Substitutions in an antibody against a thioredoxin-like fold protein

The target is a thioredoxin-like fold domain-containing protein from unclassified Chloroflexota, or possibly one domain of it.

Target sequence: MEIKILCYRTPVCYSVWRVVQQAINQLSPQFPDADITINMIKDSTEIAKYTHNLLLPSLVINEKLICSGHIPSNEEVVAWLQVALATSGYQPVAMNG

Starting antibody Fv, with heavy and light chains each numbered sequentially: VH: QVQLVQSGAEVKKPGSSVKVSCKASGGSFSNSAISWVRQAPGQGLEWMGWILPIYGKTNYAQKFQGRVIITADESSNTAYMELNSLKSEDTAVYYCAKHADFYYDDSGFNYSDALDIWGQGTMVTVSS VL: DIVLTQTPLSLPVSLGDQASISCRSSQSLLYGDGGTYLHWYLQKPGQSPKLLIYKVSNRDSGVPDRFSGSGSGTDFTLKISRVEAEDLGVYFCSQTDDDLRSTFGAGTKLELK

Modelled complex:
Amino acid sequence: MEIKILCYRTPVCYSVWRVVQQAINQLSPQFPDADITINMIKDSTEIAKYTHNLLLPSLVINEKLICSGHIPSNEEVVAWLQVALATSGYQPVAMNG
Amino acid sequence: QVQLVQSGAEVKKPGSSVKVSCKASGGSFSNSAISWVRQAPGQGLEWMGWILPIYGKTNYAQKFQGRVIITADESSNTAYMELNSLKSEDTAVYYCAKHADFYYDDSGFNYSDALDIWGQGTMVTVSS
Amino acid sequence: DIVLTQTPLSLPVSLGDQASISCRSSQSLLYGDGGTYLHWYLQKPGQSPKLLIYKVSNRDSGVPDRFSGSGSGTDFTLKISRVEAEDLGVYFCSQTDDDLRSTFGAGTKLELK
């Protein structure tokens, strides 16, 4: 599963990355075998493939634009990743507690 | 409102090192980058590098690559700048400064990255 | 590195004068997000620099409206419509690239004639 963070300015990239990484860490017990890659995309030509103009920062999961124009909340990213993991064929494991 | 408070003035011999601290007061660094900028007596401003304290990511000006080490202690809200192999031309006031946070307005997401809060400066004198 | 050339380096004025300071960049400061990250700072004698104008034309909080910034691409201007005593000091333009690497102009000293 591939996550792309579309951003121009490095600190904005890391702000989105933090929320995504926290969501991955939160989901890790449910999906211990998930292979998740995060890439920061700063090249304007590559960004234009997914979104137009000034709608950044944006988040792309498995080539689908999920969020644009804001830094997403932790709850939003967790929900989107749960759906994307299930759609990619990963099965959640039962959690204790 | 965040304030940046730096350590006191230092007098150093050539060939030695200096480590200047920069503590955030009234808040934390959060996702903001902290830059170090120096000013030799009667001269202009010279950017040295930055750190993203939460991530430990750094970036150095080419001139200082190999001589400067910028670090942060997230638990104490303190950033540090260490300059090695000091020379007389390193005599300067050293500032830490915080890059502005993002915000939202009618036009949407905004990020200026301007240095909106500056420390008081630390005089470092290098003499024999 | 992006070089910023300020002119003039010294600007003698009388109080009440209009002042104009130029900053020219060695390359365009227009980025792919449509932003231009050119900023102006004032350093009063014995003080730390203070942000005046961010992203070409936006006044920082508390900055009087007699300060205005303009420009695009490589050419930028800071104007003071009526110089007051508290405006004296050294003005720096600065740019920040997409990786927050920064450079400063050499400064313009605004001083009384």

All structures and binding effects described here come from computation rather than measurement.

1. The first variant changes light Asp98 to Val, in CDR-L3. The aspartate packs against target Arg9, forms a salt bridge with target Lys42, and hydrogen-bonds through its backbone to target Thr10 and Lys42. With this substitution, predicted binding suffers. Valine keeps the bonds to Thr10 and touches target Tyr8, but loses Arg9 and Lys42. The missing charge pair is a likely cause, and Asp98 stays.

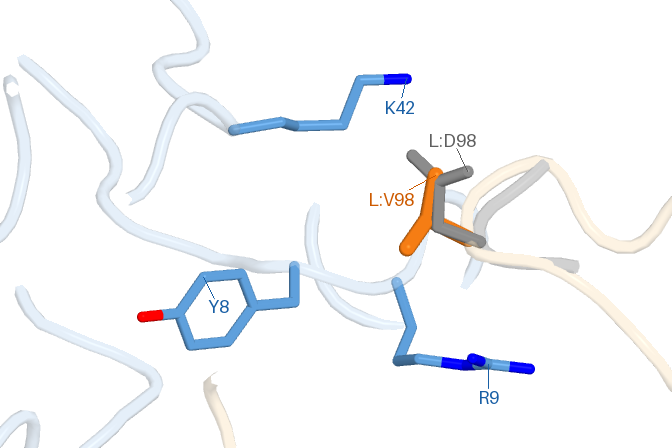
Light Asp98 to Val near target Tyr8, Arg9 and Lys42, with the old side chain gray, the new one orange and the target's residues blue. Each close-up shows one of several predicted models, with close polar atoms joined by dashes; the text follows the consensus of the predictions, so the two can differ.

2. Heavy Asp113, in CDR-H3, forms a salt bridge with Arg9 in a target loop. If the binder is given Asp113 to Glu, it will likely bind the target better. Glutamate makes the same salt bridge, so the contacts do not explain the gain, though its extra methylene may let the charges meet more comfortably. Glu113 is carried forward.

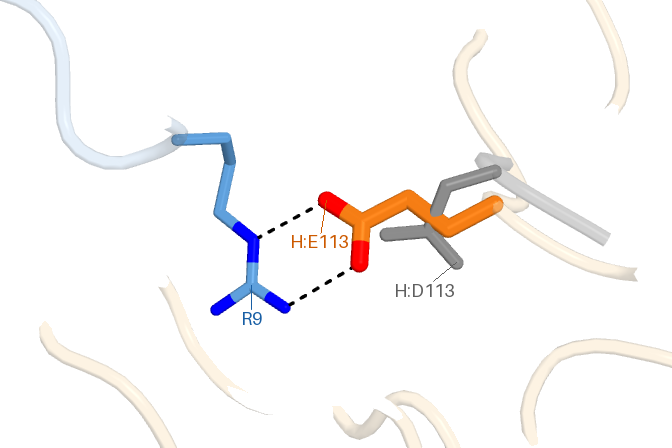
Heavy Asp113 to Glu beside target Arg9.

3. Heavy Tyr104, in CDR-H3, lies against target His70 and hydrogen-bonds to the backbone of target Ile71. The Tyr104 to Asn variant should bind about as well as the best design so far. Asparagine makes no lasting contact with the target, which suggests that the tyrosine's contacts contribute little. With nothing gained, Tyr104 is kept.

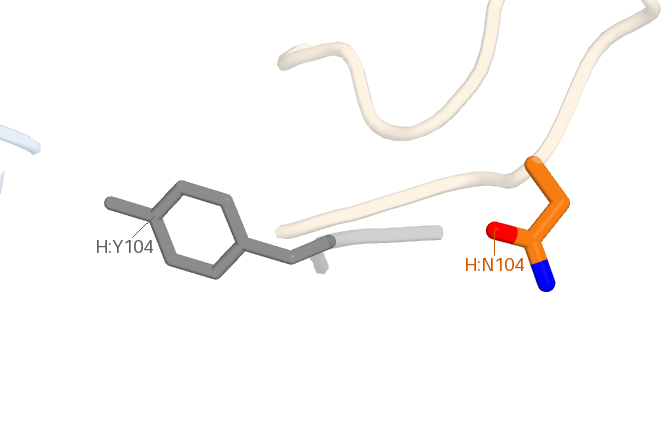
Heavy Tyr104 to Asn, with the old binder laid onto the new pose and no target residue near enough to draw.

4. Next is heavy Leu52 to Phe, in CDR-H2, where leucine rests on Tyr14 of a target helix. Predicted binding improves. Phenylalanine touches target Pro11 as well as Tyr14. Heavy Trp50 also gains Tyr14 and heavy Glu113 packs against target Arg9, while heavy Tyr111 loses target Val12 and light Asp98 packs less against target Lys42. An aromatic ring may suit the proline and tyrosine rings, though the accompanying shifts could matter too. Phe52 is carried forward.

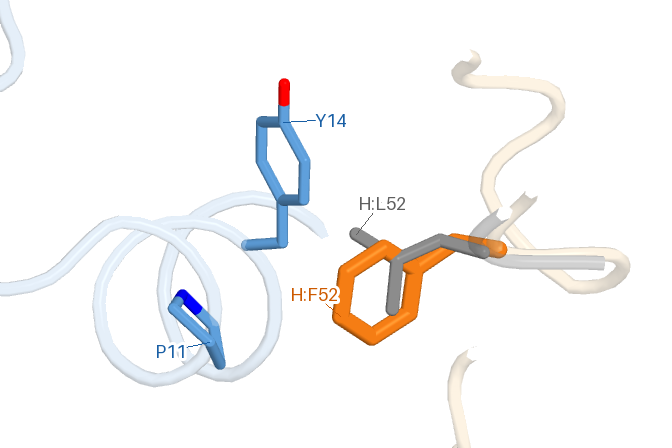
Heavy Leu52 to Phe beside target Pro11 and Tyr14.

5. Heavy Tyr55, in CDR-H2, currently contacts target Tyr14 and Arg18. Given Tyr55 to Ile, the binder will likely bind no differently. Isoleucine covers those residues and target Trp17, and heavy Asn31 gains a hydrogen bond to Arg18, while heavy Glu113 packs less against target Arg9. Nonpolar bulk seems sufficient on this face of the helix, with or without a ring. Tyr55 stays.

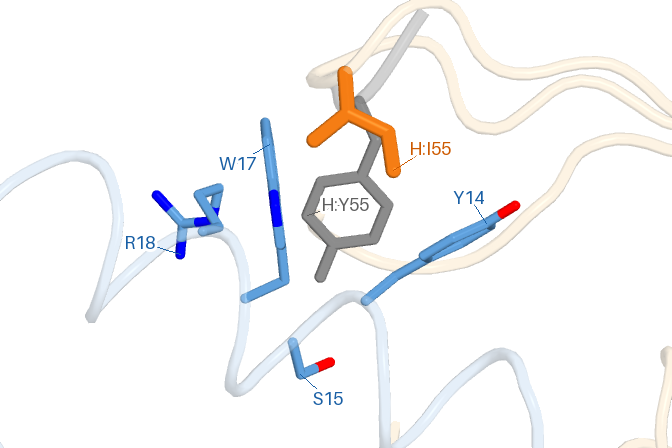
Heavy Tyr55 to Ile among target Tyr14, Ser15, Trp17 and Arg18.

6. Light Tyr31, in CDR-L1, leans on target Arg9. The Tyr31 to Phe variant should match the best design so far. Phenylalanine only grazes Arg9. Elsewhere, heavy Phe102 gains target Pro11, Val12 and Ser15, and heavy Tyr111 loses Pro11. The hydroxyl appears dispensable, but removing it brings no advantage, so Tyr31 is kept.

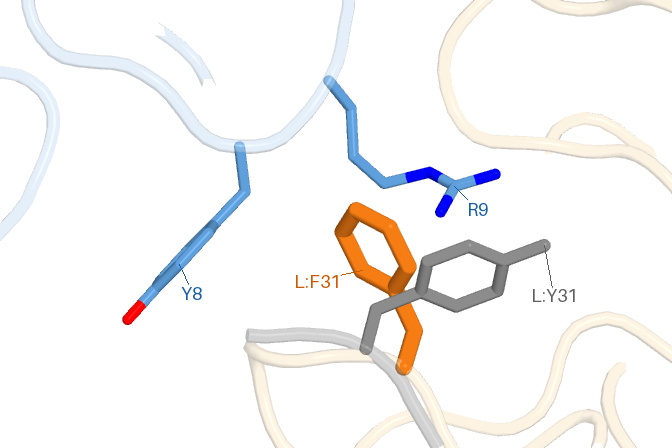
Light Tyr31 to Phe near target Tyr8 and Arg9.

7. This variant changes light Tyr37 to Trp, at another CDR-L1 position that packs against target Arg9. Predicted binding weakens. Tryptophan still contacts Arg9, but light Tyr31 no longer does, and heavy Trp50 loses target Tyr14. New contacts elsewhere, including heavy-chain hydrogen bonds to target Tyr14 and Arg18, do not compensate. The larger ring may fit less well around the arginine, and Tyr37 stays.

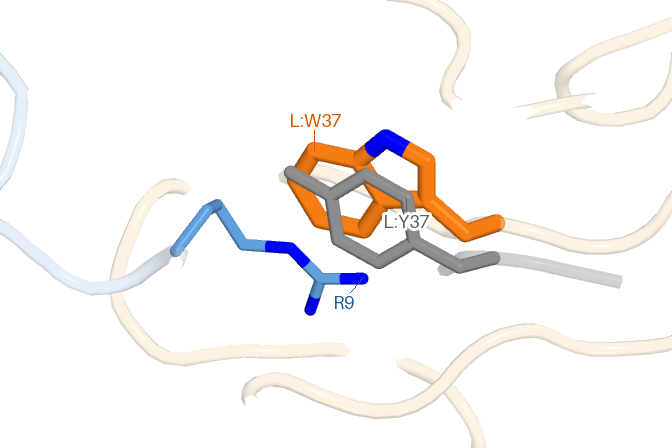
Light Tyr37 to Trp beside target Arg9.

8. Light Asp99, in CDR-L3, hydrogen-bonds to target Thr10 and forms a salt bridge with target Lys42. If given Asp99 to Thr, the binder will likely bind far worse. Threonine hardly reaches either partner, and heavy Glu113 packs less against target Arg9, although heavy Tyr55 gains a hydrogen bond to the backbone of target Ser15. A carboxylate can accept a hydrogen bond and pair with a positive charge at once, which a neutral hydroxyl cannot do. That probably explains the loss, and Asp99 is retained.

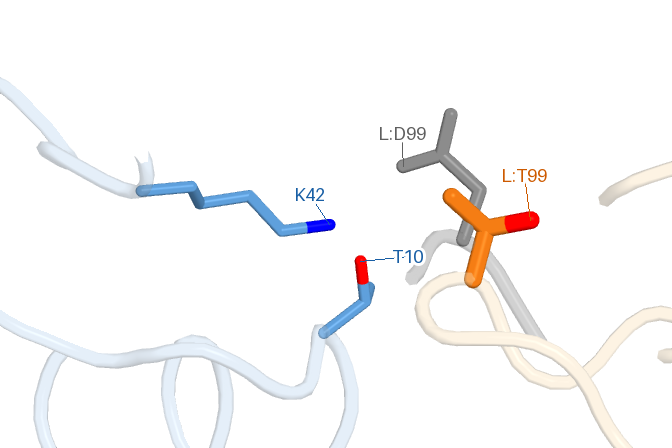
Light Asp99 to Thr near target Thr10 and Lys42.

9. Light Asp98 still bonds to target Thr10 through its backbone and holds target Lys42 by a backbone hydrogen bond and a salt bridge. The Asp98 to Arg variant should bind less tightly than the best design so far. Arginine preserves the Thr10 bonds but merely packs against Lys42, placing like charges together, and heavy Glu113 packs less against target Arg9. Valine and arginine both give up the salt bridge, which points to a preference for negative charge here. Asp98 stays.

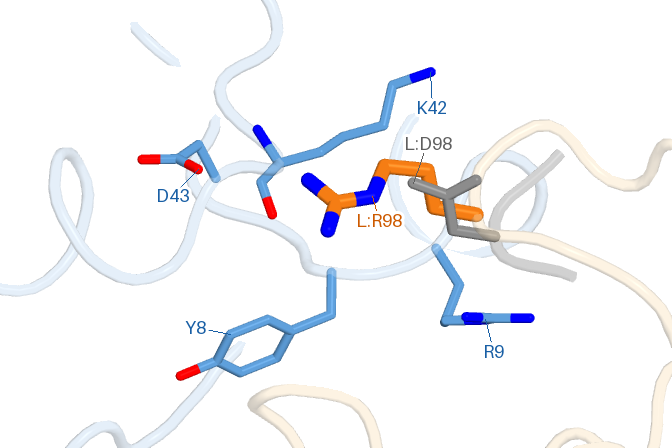
Light Asp98 to Arg among target Tyr8, Arg9, Lys42 and Asp43.

10. Now heavy Phe109 changes to Tyr, in CDR-H3. At this stage the phenylalanine contacts only target Val12. Predicted binding strengthens. Tyrosine keeps Val12, reaches target Pro57, His70 and Ile71, and hydrogen-bonds to the Ile71 backbone. Heavy Trp50 gains target Thr10 and heavy Phe102 gains target Pro11 and Val12, while heavy Tyr111 loses Pro11 and light Tyr31 loosens from target Arg9. The added hydroxyl probably anchors the ring between the target's helix and neighboring loops. Tyr109 is carried forward.

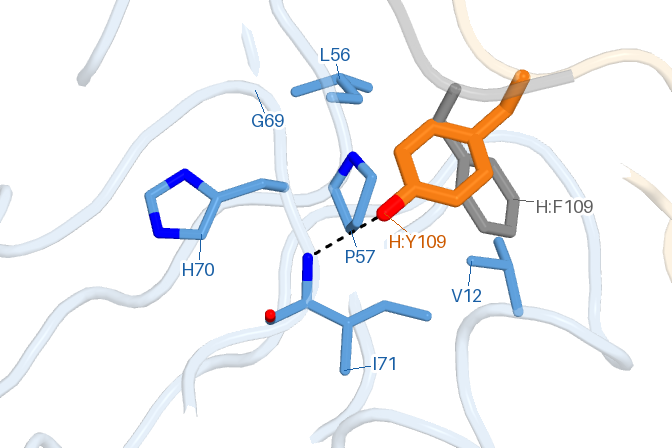
Heavy Phe109 to Tyr among target Val12, Pro57, His70 and Ile71.

11. Light Thr36, in CDR-L1, has no stable contact with the target. Given Thr36 to Tyr, the binder will likely bind much as before. Tyrosine does not engage the target either. Heavy Glu113 gains target Pro11, and heavy Trp50 loses target Thr10. Extra bulk seems to offer little at a position outside the interface, so Thr36 stays.

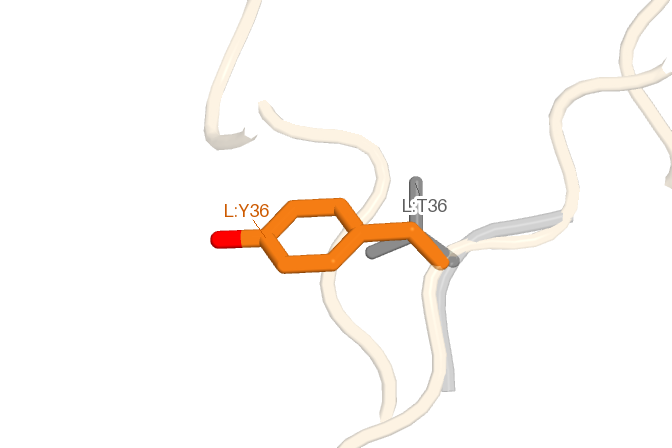
Light Thr36 to Tyr, with no target residue near enough to draw.

12. Light Tyr31 now only brushes target Arg9. The Tyr31 to Asp variant should bind more weakly than the best design so far. Aspartate packs against Arg9 and forms a salt bridge with it, and heavy Tyr111 regains target Pro11. However, heavy Trp50 loses target Thr10, heavy Lys57 loses target Trp17, and heavy Tyr109 loses target Pro57. Arg9 already pairs with heavy Glu113, so another acid may add too little to offset these losses. Tyr31 is kept.

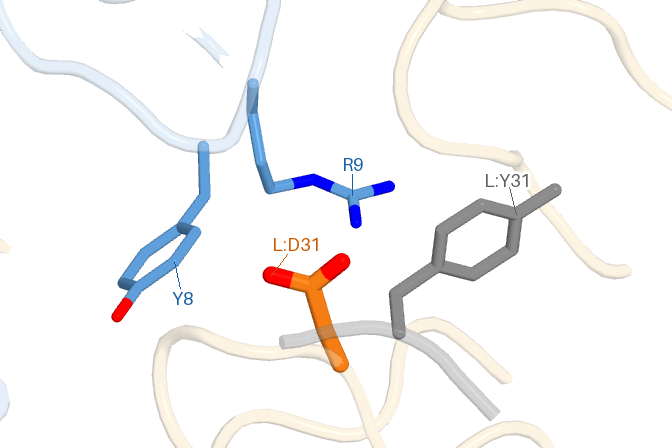
Light Tyr31 to Asp near target Tyr8 and Arg9.

13. The next substitution is heavy Ile54 to Leu, in CDR-H2, where isoleucine sits against target Arg18. Predicted binding is essentially unaffected. Leucine makes the same contact, and heavy Glu113 picks up target Pro11. The two isomers seem equally able to cover the arginine's side chain. Ile54 stays.

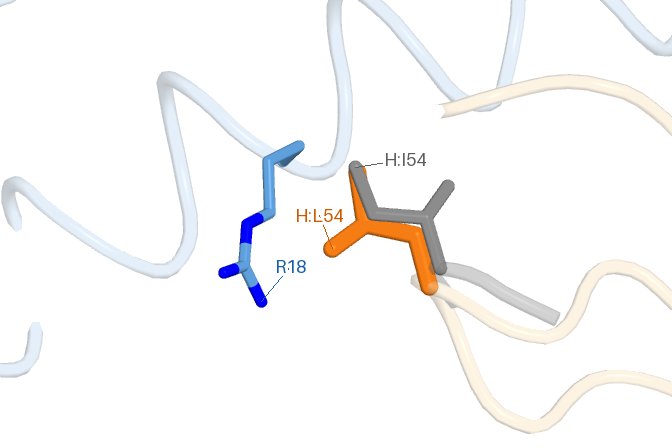
Heavy Ile54 to Leu beside target Arg18.

14. Heavy Phe52 packs against target Pro11 and Tyr14. If given Phe52 to Leu, restoring the starting residue, the binder will likely bind about the same. Leucine touches only Tyr14, and heavy Trp50 loses its contact with that residue. This reverses the packing gained around position 52 in variant 4 without reversing the benefit. The ring's advantage may be modest, or may matter less with heavy Tyr109 present; the contacts do not settle which. Phe52 is kept.

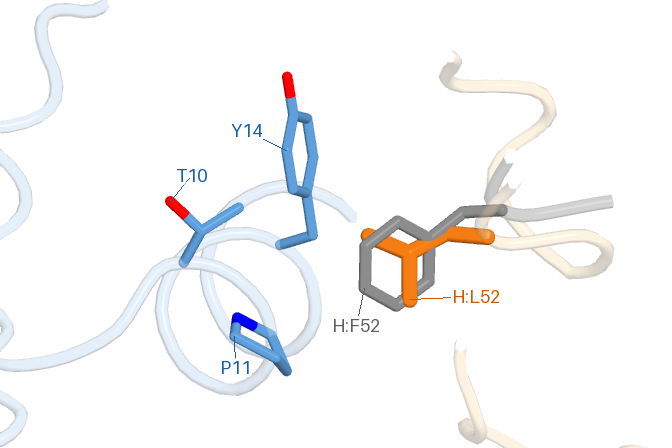
Heavy Phe52 to Leu near target Thr10, Pro11 and Tyr14.

15. Light Asp99 retains its hydrogen bond to target Thr10 and its salt bridge with target Lys42. The Asp99 to Tyr variant should bind less tightly than the best design so far. Tyrosine lies against Lys42 but makes neither polar interaction. Light Asp98 also loses its bond to the Thr10 backbone, and heavy Tyr109 and Glu113 lose packing against target Val12 and Arg9, respectively. As with threonine, the missing carboxylate is the probable cause. Asp99 stays.

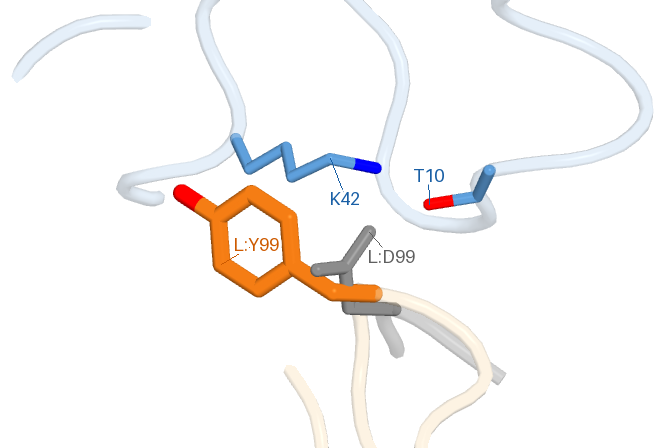
Light Asp99 to Tyr near target Thr10 and Lys42.

16. This variant changes light Tyr37 to Met, where the tyrosine continues to pack against target Arg9. Predicted binding suffers. Methionine still touches Arg9, while heavy Tyr109 loses target His70. Both methionine and tryptophan keep the arginine contact, so contact alone does not explain the preference. Tyrosine's particular size and flat shape may fit best, and Tyr37 is retained.

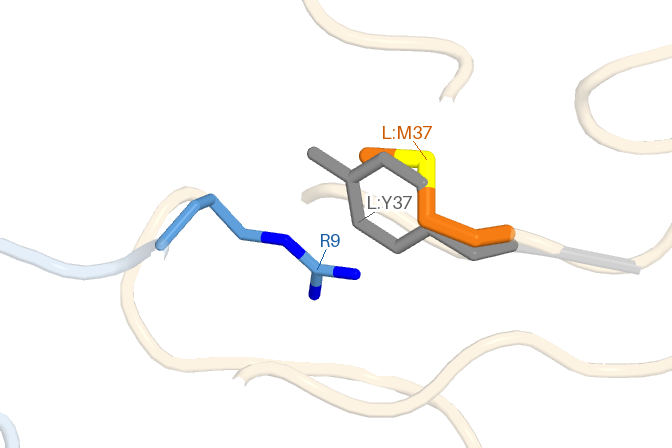
Light Tyr37 to Met beside target Arg9.

The best design overall is variant 10, which carries heavy Leu52 to Phe, Phe109 to Tyr and Asp113 to Glu. It is predicted to bind far better than the starting antibody, and its interface is modelled with confidence.

Final sequence: VH: QVQLVQSGAEVKKPGSSVKVSCKASGGSFSNSAISWVRQAPGQGLEWMGWIFPIYGKTNYAQKFQGRVIITADESSNTAYMELNSLKSEDTAVYYCAKHADFYYDDSGYNYSEALDIWGQGTMVTVSS VL: DIVLTQTPLSLPVSLGDQASISCRSSQSLLYGDGGTYLHWYLQKPGQSPKLLIYKVSNRDSGVPDRFSGSGSGTDFTLKISRVEAEDLGVYFCSQTDDDLRSTFGAGTKLELK

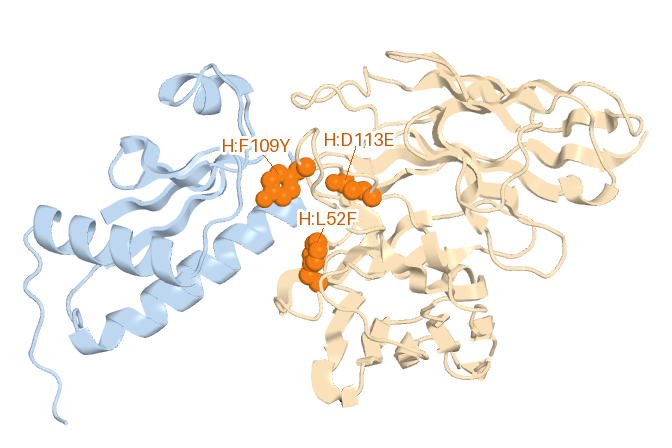
The whole final complex, with the target pale blue, the binder pale orange and the side chains that differ from the start shown as orange spheres.

Against this target, the predictions favor acidic side chains facing its basic loop residues. Light Asp98 and Asp99 both pair with target Lys42 and bond to target Thr10, and every replacement tried there lowers predicted binding. Target Arg9 is best served by glutamate at heavy 113 and tyrosine at light 37, supported by heavy Tyr111 and backbone hydrogen bonds from light Thr96 and Asp97.

Along the target helix, the predictions favor nonpolar and aromatic packing. Heavy Trp50, Phe52, Ile54, Tyr55 and Phe102 together cover target Thr10 through Arg18, with leucine tolerated at 52 or 54 and isoleucine at 55. Heavy 109 prefers tyrosine, whose ring spans target Val12, Pro57, His70 and Ile71 and which also bonds to the Ile71 backbone. The substitutions tried at heavy 104 and light 36 make little predicted difference.

The changes to avoid are removing or reversing the negative charge near target Lys42, replacing light Tyr37 with tryptophan or methionine, and adding an acid at light 31, where even a new salt bridge comes with weaker predicted binding.